Engineer: The target is an SRPBCC domain-containing protein from Pseudotabrizicola.

Its sequence is: MSGRTITLSRLIAAPVARVWRCWTDPTLLPQWFGPEGFTCQTHEIDLRQGGHWIFDMTGPDGKVWPNRHRYTRMEAPHRLEFLLDSGADDEAASEVVMTLTAEGDATRIRYAMTFPSLAARSMAVGFGAVDLGHQTLAKLSVMASTGSLAR

The starting minibinder is: RRRRRFRLFFRNPSEVLRFLRRLLAFMGGMMGANMERYLRELIEDFERNRGDSEEALEFLQEIARLLVRMFLRIARARRRRR

Modelled complex:
């Protein structure tokens, strides 16, 4: 594990194509993205290589967190890369690499976030990024499984 | 299109740790329980190791800069509710 990277992995009971659609359909992504109790309010969304998603996340306490994804690589259905920041001037972005690999009828997602500094990673861990990231992947798992009569 | 430059000047890790302890005492309730506990553990770890390295100073200064930036955004949000 790189010193500036957090990596999450999960097996999702859905085919790769369905998980990919959850990430790349502008009507689906805002419905599931974020930890439990968070909602997304989209300002601009264009889920293509070179596109972006500019949105707010509102937490259960009502605090609003501006977010911007800038999609740098989109290789359907296996690999998505984007820069993540708040949209503020002078902010160094984090880099996300997400991959999907078929494991039988299921999908292995790997989500690797590389922070701009060791301090930034340390603070993200302090905010609970690992646990919150797993919550987000659990919501993805539910969304991806909805159309398959998964139990 | 004005770049705001945020500057904190510390000569050594001990100065940064003192600053972080004061922030924790003053703003602890505003940062949430997980961050508060993590920051307290970070401070204790550096004090136990007594590191005076340039790497320790650089790391701790960046922590301080990130925290102050976060609190300044909170302060701006509060003023806009008037």
């Amino acid at each position: 594990m790189s010193g500036r990277t957090i990596t999450l992995s999960r097996l999702i009971a859905a085919p790769v194509a369905r998980v990919w659609r959850c990430w790349t359909d502008p009507t689906l992504l805002p419905q599931w993205f974020g930890p439990e109790g968070f909602t997304c309010q989209t300002h601009e969304i264009d889920l293509r290589q070179g596109g972006h998603w500019i949105f707010d996340m509102t937490g259960p306490d009502g605090k609003v967190w501006p977010n911007r994804h800038r999609y740098t690589r989109m290789e359907a259905p296996h690999r998505l890369e984007f820069l993540l920041d708040s949209g503020a001037d002078d902010e160094a972005a984090s880099e996300v690499v997400m991959t999907l690999t078929a494991e039988g009828d299921a999908t292995r997602i790997r989500y690797a976030m590389t922070f701009p500094s060791l301090a930034a990673r340390s603070m993200a861990v302090g905010f609970g990024a690992v646990d919150l990231g797993h919550q987000t992947l659990a919501k993805l798992s539910v969304m991806a499984s909805t159309g398959s009569l998964a139990r | 299109r004005r770049r705001r430059r945020f500057r904190l000047f510390f000569r050594n890790p001990s100065e940064v740790l003192r600053f972080l302890r004061r922030l924790l005492a003053f703003m602890g309730g505003m940062m949430g329980a997980n961050m508060e506990r993590y920051l307290r553990e970070l401070i204790e770890d550096f004090e136990r190791n007594r590191g005076d390295s340039e790497e320790a100073l650089e790391f701790l200064q960046e922590i301080a800069r990130l925290l102050v930036r976060m609190f300044l955004r909170i302060a701006r949000a509060r003023r806009r509710r008037r």

Analyst: All structures here come from models, and the effects on binding are predicted from them rather than measured.

Engineer: The first trial is E62D, in the binder's third helix. What happens?

Analyst: Predicted affinity stays about the same. Binder Glu62 rests against target Ala119, and aspartate keeps that contact and the negative charge with a shorter side chain. The starting sequence remains the best design so far.

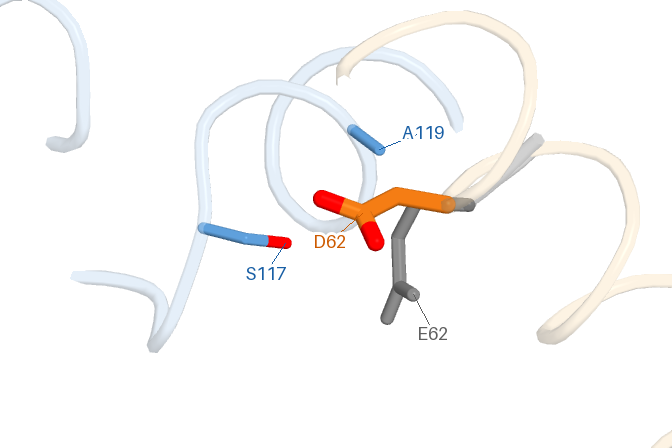
E62D beside target Ser117 and Ala119, with the old side chain gray, the new one orange and target residues blue. These views use one predicted model apiece and draw its polar contacts as dashes; only those that persist from model to model count as bonds in the text.

Engineer: What about R3Q/E62L?

Analyst: Predicted affinity decreases sharply. Binder Arg3 lies in a loop without steady target contact, while Glu62 trades its acidic group for a hydrocarbon beside target Ala119. The variant cannot be placed reliably, and this pair alone doesn't reveal which mutation is responsible.

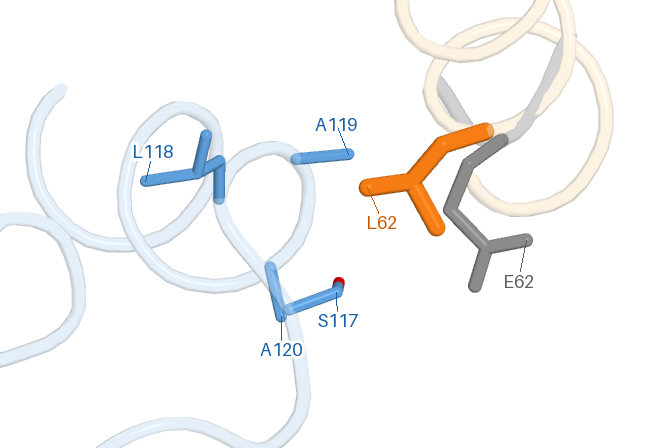
E62L overlaid on the earlier design's pose, with target Ser117, Leu118, Ala119 and Ala120.

Engineer: And E62I alone?

Analyst: It brings a large decrease in predicted affinity, with no dependable binding pose. Since aspartate is tolerated and both hydrophobic variants fare poorly, binder position 62 seems to prefer an acidic or polar side chain, despite touching the target's nonpolar Ala119. Glutamate stays.

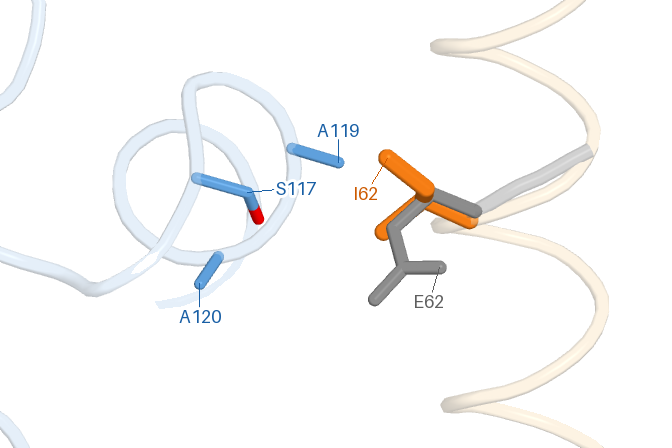
E62I overlaid on the earlier design's pose, with target Ser117, Ala119 and Ala120.

Engineer: How does M35V/L66W fare, in the second and third helices?

Analyst: Predicted affinity decreases greatly, and the pose becomes uncertain. Binder Met35 had touched target Met123, Gly126 and Phe127, while binder Leu66 lay against target Ala119, Ala120 and Met123. Valine has less reach and suits helices poorly, and tryptophan may be too bulky, so either could contribute.

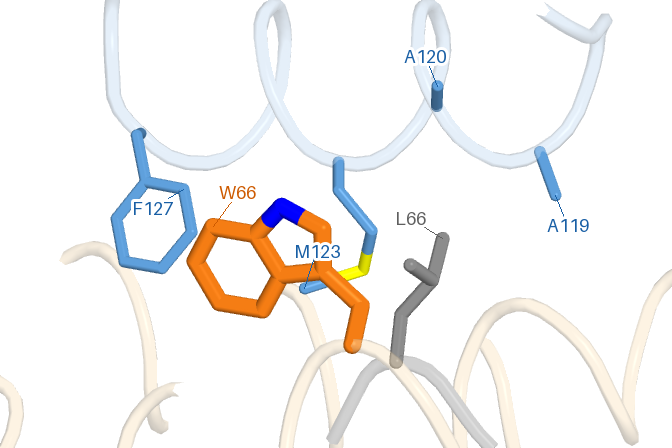
L66W with target Ala119, Ala120, Met123 and Phe127.

Engineer: What does N34L do in the second helix?

Analyst: It leaves predicted affinity essentially unchanged and isn't kept. Binder Asn34 only grazes target Gly126, and leucine brushes target Gly126 and Phe127, probably burying too little surface to matter.

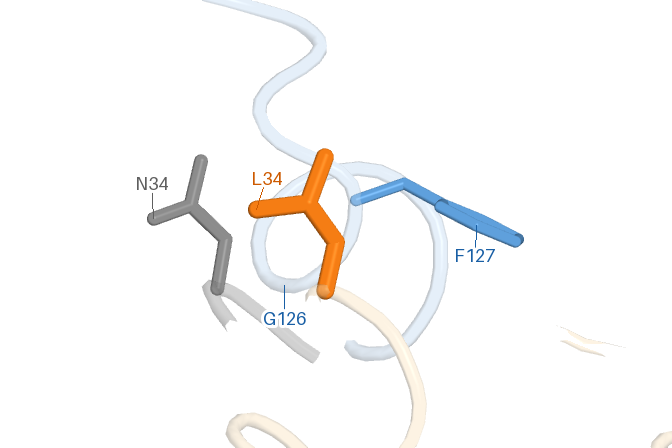
N34L with target Gly126 and Phe127.

Engineer: And M35Q/Y38F, in that same helix?

Analyst: Predicted affinity increases, making this the best design so far. Binder Tyr38 had hydrogen-bonded to target Ser122. Phenylalanine lacks the hydroxyl, but keeps contact with target Ser122 and Gly126 and adds Met123 and Phe127. Binder Gln35 retains only target Phe127, giving up methionine's other packing and its backbone hydrogen bond to target Gly126. Binder Met70 and Ile74 also reach target Trp65. Broader nonpolar packing may outweigh the lost hydrogen bonds, though neither mutation can be credited separately.

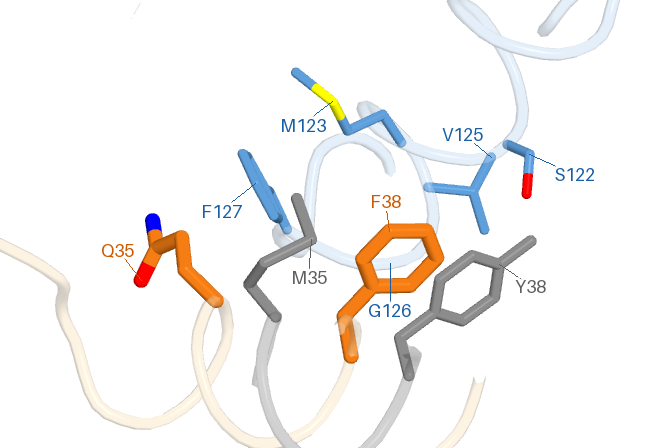
M35Q/Y38F with target Ser122, Met123, Val125, Gly126 and Phe127.

Engineer: From that design, what does F38H/R73Y give?

Analyst: A steep decrease in predicted affinity, without a trustworthy pose. Histidine puts a more polar ring where binder Phe38 met target Met123 and Phe127. In the third helix, binder Arg73 had a hydrogen bond to target Ser86 and a salt bridge with target Glu91, and tyrosine cannot supply that charge. Either change could be costly.

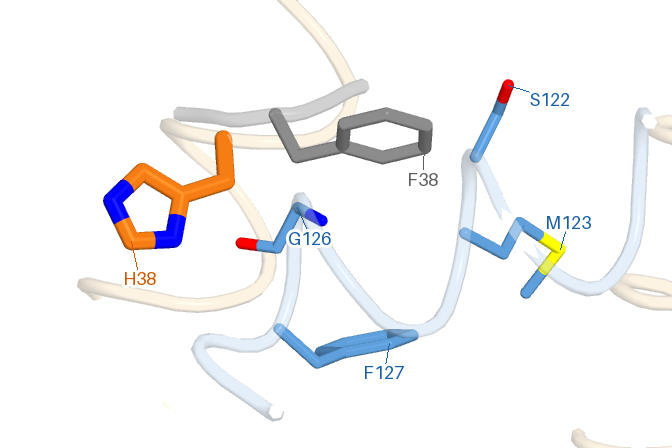
F38H with target Ser122, Met123, Gly126 and Phe127.

Engineer: How about G29R, in the first helix?

Analyst: Predicted affinity increases, and the mutation is carried forward. Neither glycine nor arginine holds a steady target contact, so the contacts don't explain it. Replacing flexible glycine might stabilize the binder's helix.

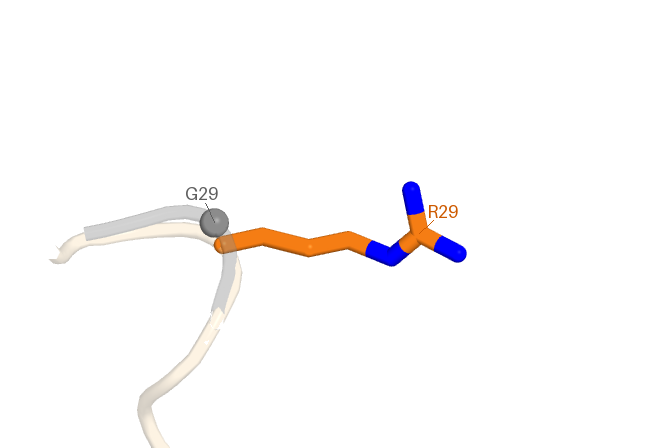
G29R, with no target residue near enough to draw.

Engineer: What follows from Q35E/F59S?

Analyst: Predicted affinity decreases markedly, and the modelled placement is unreliable. Binder Phe59, in the third helix, had covered target Leu118, Ala119 and Ser122, a surface that serine is probably too small to span. Glutamate also introduces a charge where binder Gln35 met target Phe127. Their effects can't be separated.

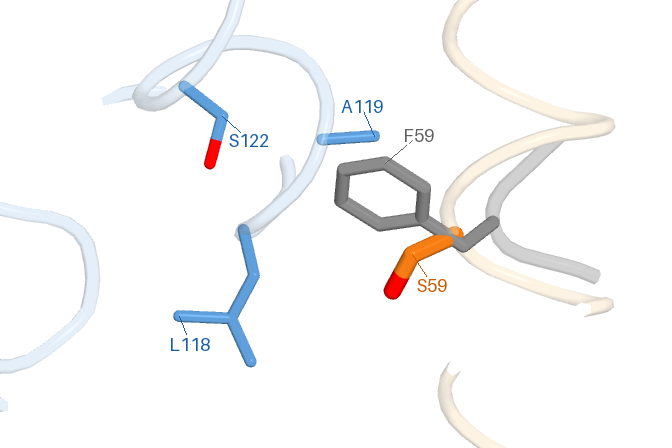
F59S with target Leu118, Ala119 and Ser122.

Engineer: And A77L, toward the end of the third helix?

Analyst: There is little change in predicted affinity, so alanine stays. Binder Ala77 sits against Val64 on a target strand. Leucine merely skims target Val64 and Pro66, so its extra bulk apparently finds no snug fit.

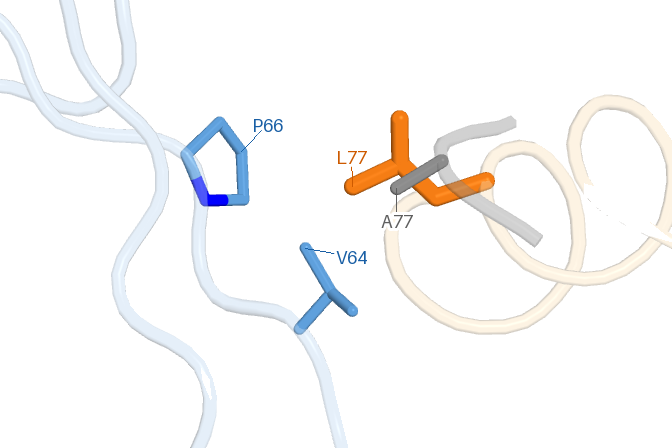
A77L with target Val64 and Pro66.

Engineer: What about M70L, also in the third helix?

Analyst: Predicted affinity holds roughly level, and methionine is retained. Both side chains contact target Trp65 and Phe127, suggesting that either hydrophobic shape suits those rings. Binder Met30 loses a backbone hydrogen bond to target Lys63 without evident net cost.

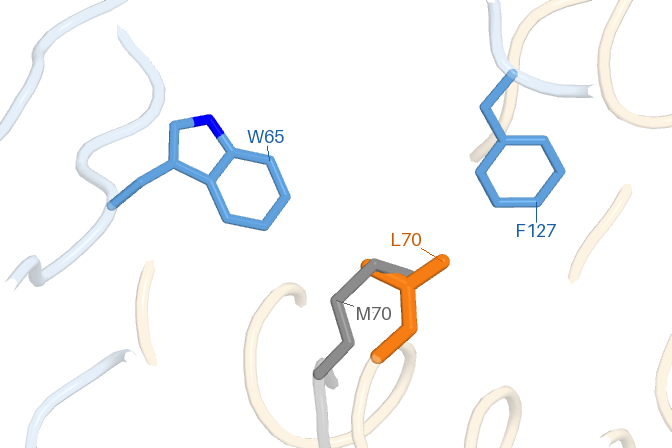
M70L with target Trp65 and Phe127.

Engineer: How does L66A turn out?

Analyst: The decrease in predicted affinity is large, and no convincing pose emerges. Alanine's methyl group probably cannot fill the space that binder Leu66 occupies against target Ala119, Ala120 and Met123. As a lone mutation, it points directly to that leucine's importance.

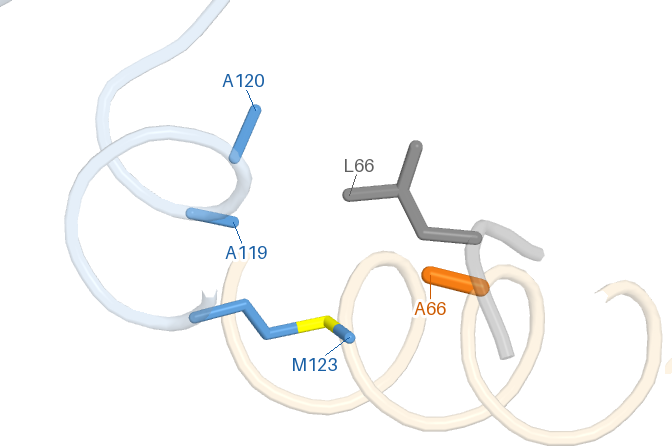
L66A with target Ala119, Ala120 and Met123.

Engineer: And I63L/L67R, nearby on that helix?

Analyst: Predicted affinity decreases heavily, leaving the pose in doubt. Binder Ile63 had touched target Ala119, and binder Leu67 target Met123. Burying arginine's charge there could be expensive, but the altered branching at binder position 63 may matter too.

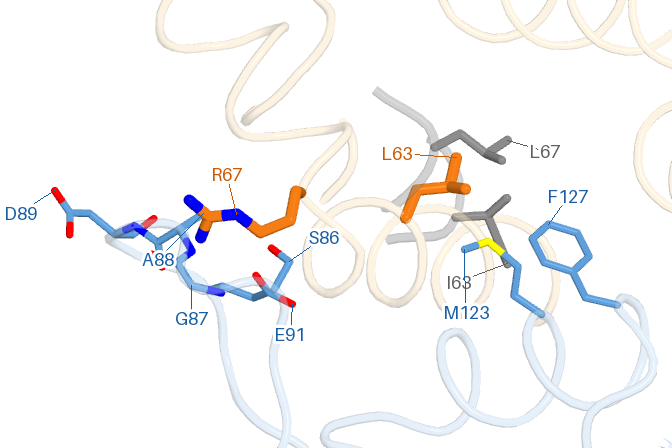
I63L/L67R overlaid on the earlier design's pose, with target residues including Ser86, Glu91, Met123 and Phe127.

Engineer: What does F38L do?

Analyst: It decreases predicted affinity substantially, with no reliable placement. Binder Phe38 spreads across target Ser122, Met123, Gly126 and Phe127. Leucine is also nonpolar, so hydrophobicity alone seems insufficient. A broad, flat ring may fit better over glycine, which leaves the target's backbone exposed.

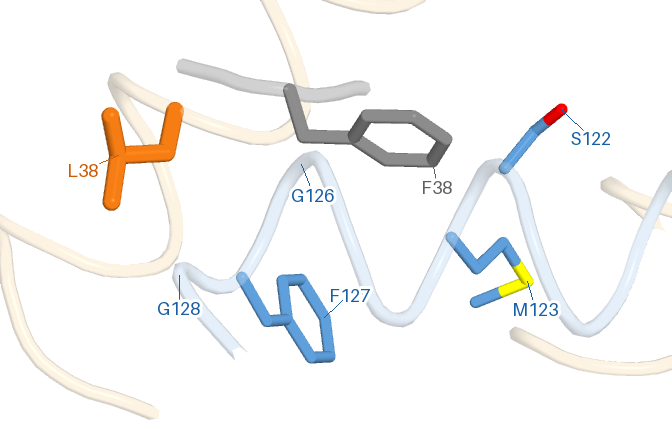
F38L with target Ser122, Met123, Gly126, Phe127 and Gly128.

Engineer: What is the result of N34R/I74L?

Analyst: An increase in predicted affinity, and both mutations are kept. Binder Asn34 by now contacts target Phe127. Arginine preserves that, reaches target Gly128 and forms a salt bridge with target Asp131. Binder Leu74 meets target Trp65 as isoleucine did, and binder Ala77 gains target Pro66. The charge pairing is a plausible cause, although this trial doesn't isolate it.

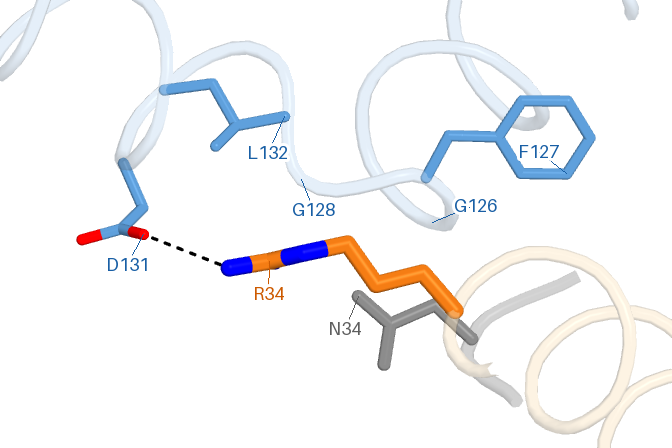
N34R with target Gly126, Phe127, Gly128, Asp131 and Leu132.

Engineer: How about I63F?

Analyst: Predicted affinity increases, so this becomes the best design so far. Binder Ile63 reached only target Ala119, whereas phenylalanine extends to target Met123, probably filling the space between the helices better. Elsewhere, binder Leu74 and Arg81 gain target Lys63 and Gly62, respectively, while binder Phe38, Met70 and Arg73 lose their respective packing against target Met123, Trp65 and Ser86.

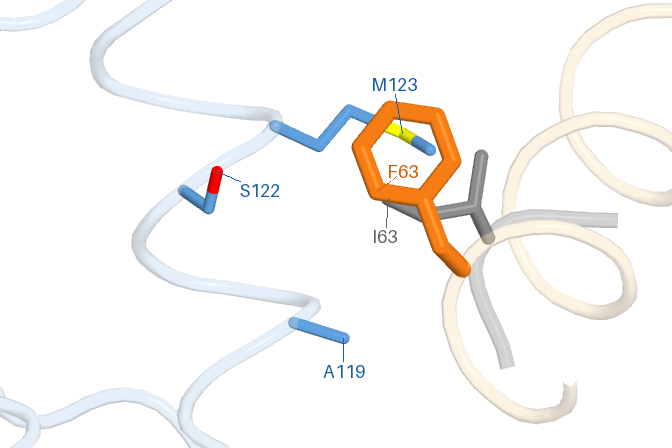
I63F with target Ala119, Ser122 and Met123.

Engineer: And M30L/A77N, in the first and third helices?

Analyst: Predicted affinity hardly moves, and the pair isn't adopted. Binder Met30 has no steady contact at this stage, while Leu30 makes a backbone hydrogen bond to target Lys63. Binder Asn77 hydrogen-bonds to the backbone of target Val64, which alanine only grazed, and binder Arg81 loses its packing against target Gly62. New hydrogen bonds may yield little when they replace bonds to water.

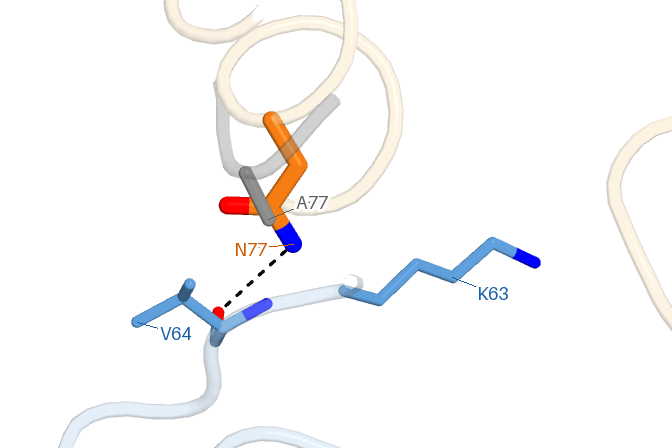
A77N with target Lys63 and Val64.

Engineer: What happens with L66V/L67V?

Analyst: Predicted affinity decreases sharply. Binder Val66 keeps target Ala120 and Met123 but loses Ala119, and binder Val67 scarcely reaches target Met123. Other contacts shift both ways: binder Met70 regains target Trp65, for example, while binder Arg34 loses target Gly128. The shorter valines probably loosen the central packing and may weaken the helix, so both leucines stay.

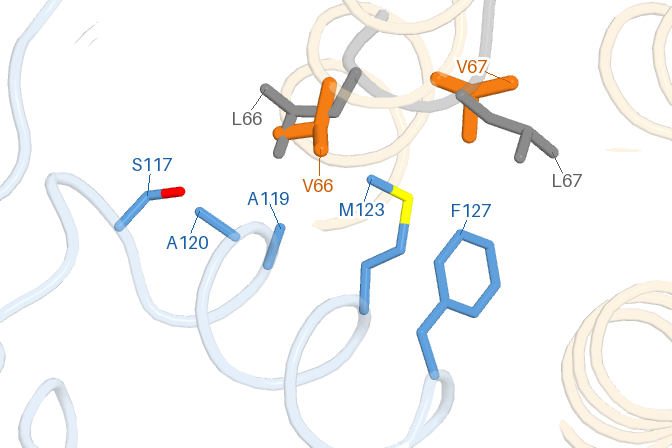
L66V/L67V with target Ser117, Ala119, Ala120, Met123 and Phe127.

Engineer: What about M70F/A77N?

Analyst: Predicted affinity increases, and both are carried forward. Binder Met70 touched target Phe127, while Phe70 also engages target Trp65. Binder Asn77 lies against target Lys63 and hydrogen-bonds to the backbone of target Val64. Binder Phe38 recovers target Met123, though binder Arg81 lets go of target Gly62. Since M30L/A77N made little difference, aromatic packing is an appealing explanation, but M70F never appears alone.

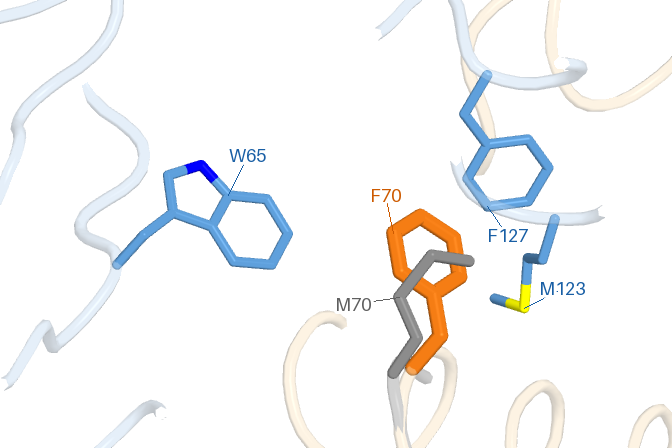
M70F with target Trp65, Met123 and Phe127.

Engineer: Which design is best overall?

Analyst: The one carrying G29R/N34R/M35Q/Y38F/I63F/M70F/I74L/A77N. Its predicted affinity increases greatly over the start, and its interface is modelled with confidence.

Its sequence is: RRRRRFRLFFRNPSEVLRFLRRLLAFMGRMMGARQERFLRELIEDFERNRGDSEEALEFLQEFARLLVRFFLRLARNRRRRR

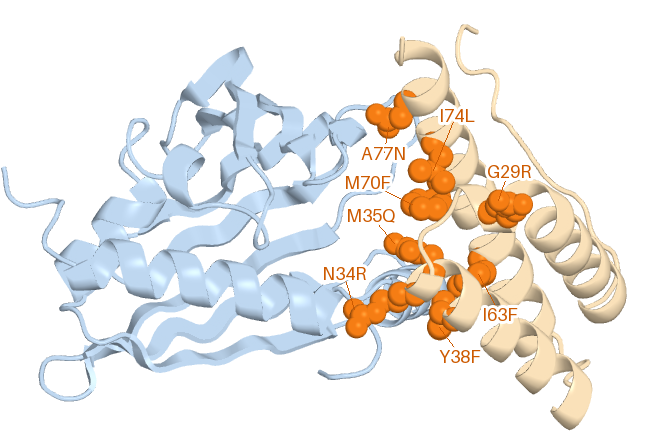
The whole final complex, with the target pale blue, the binder pale orange and side chains that differ from the start as orange spheres.

Engineer: What does this target want from a binder?

Analyst: The predictions favor a broad hydrophobic face, rich in aromatic rings, against the target helix bearing Ala119, Met123 and Phe127. Binder Phe38, Phe63 and Leu66 have the clearest support from single mutations. Binder Phe59 extends that face to target Leu118, and binder Phe70 and Leu74 carry it to target Trp65.

Around that core, they favor complementary polar groups: binder Arg34 beside target Asp131, binder Arg73 beside target Ser86 and Glu91, and an acidic residue at binder position 62. Binder Gln35 and Asn77 fit, though their own contributions, like those of the salt bridges, remain unresolved. Arginine is also preferred to glycine at binder position 29, without direct contact.

The predictions argue against shrinking binder Leu66, replacing binder Phe38 with leucine, or making binder position 62 hydrophobic. Paired mutations also suggest caution with tryptophan at binder position 66, a charge at 67, a small polar residue at 59, or losing the arginine at 73.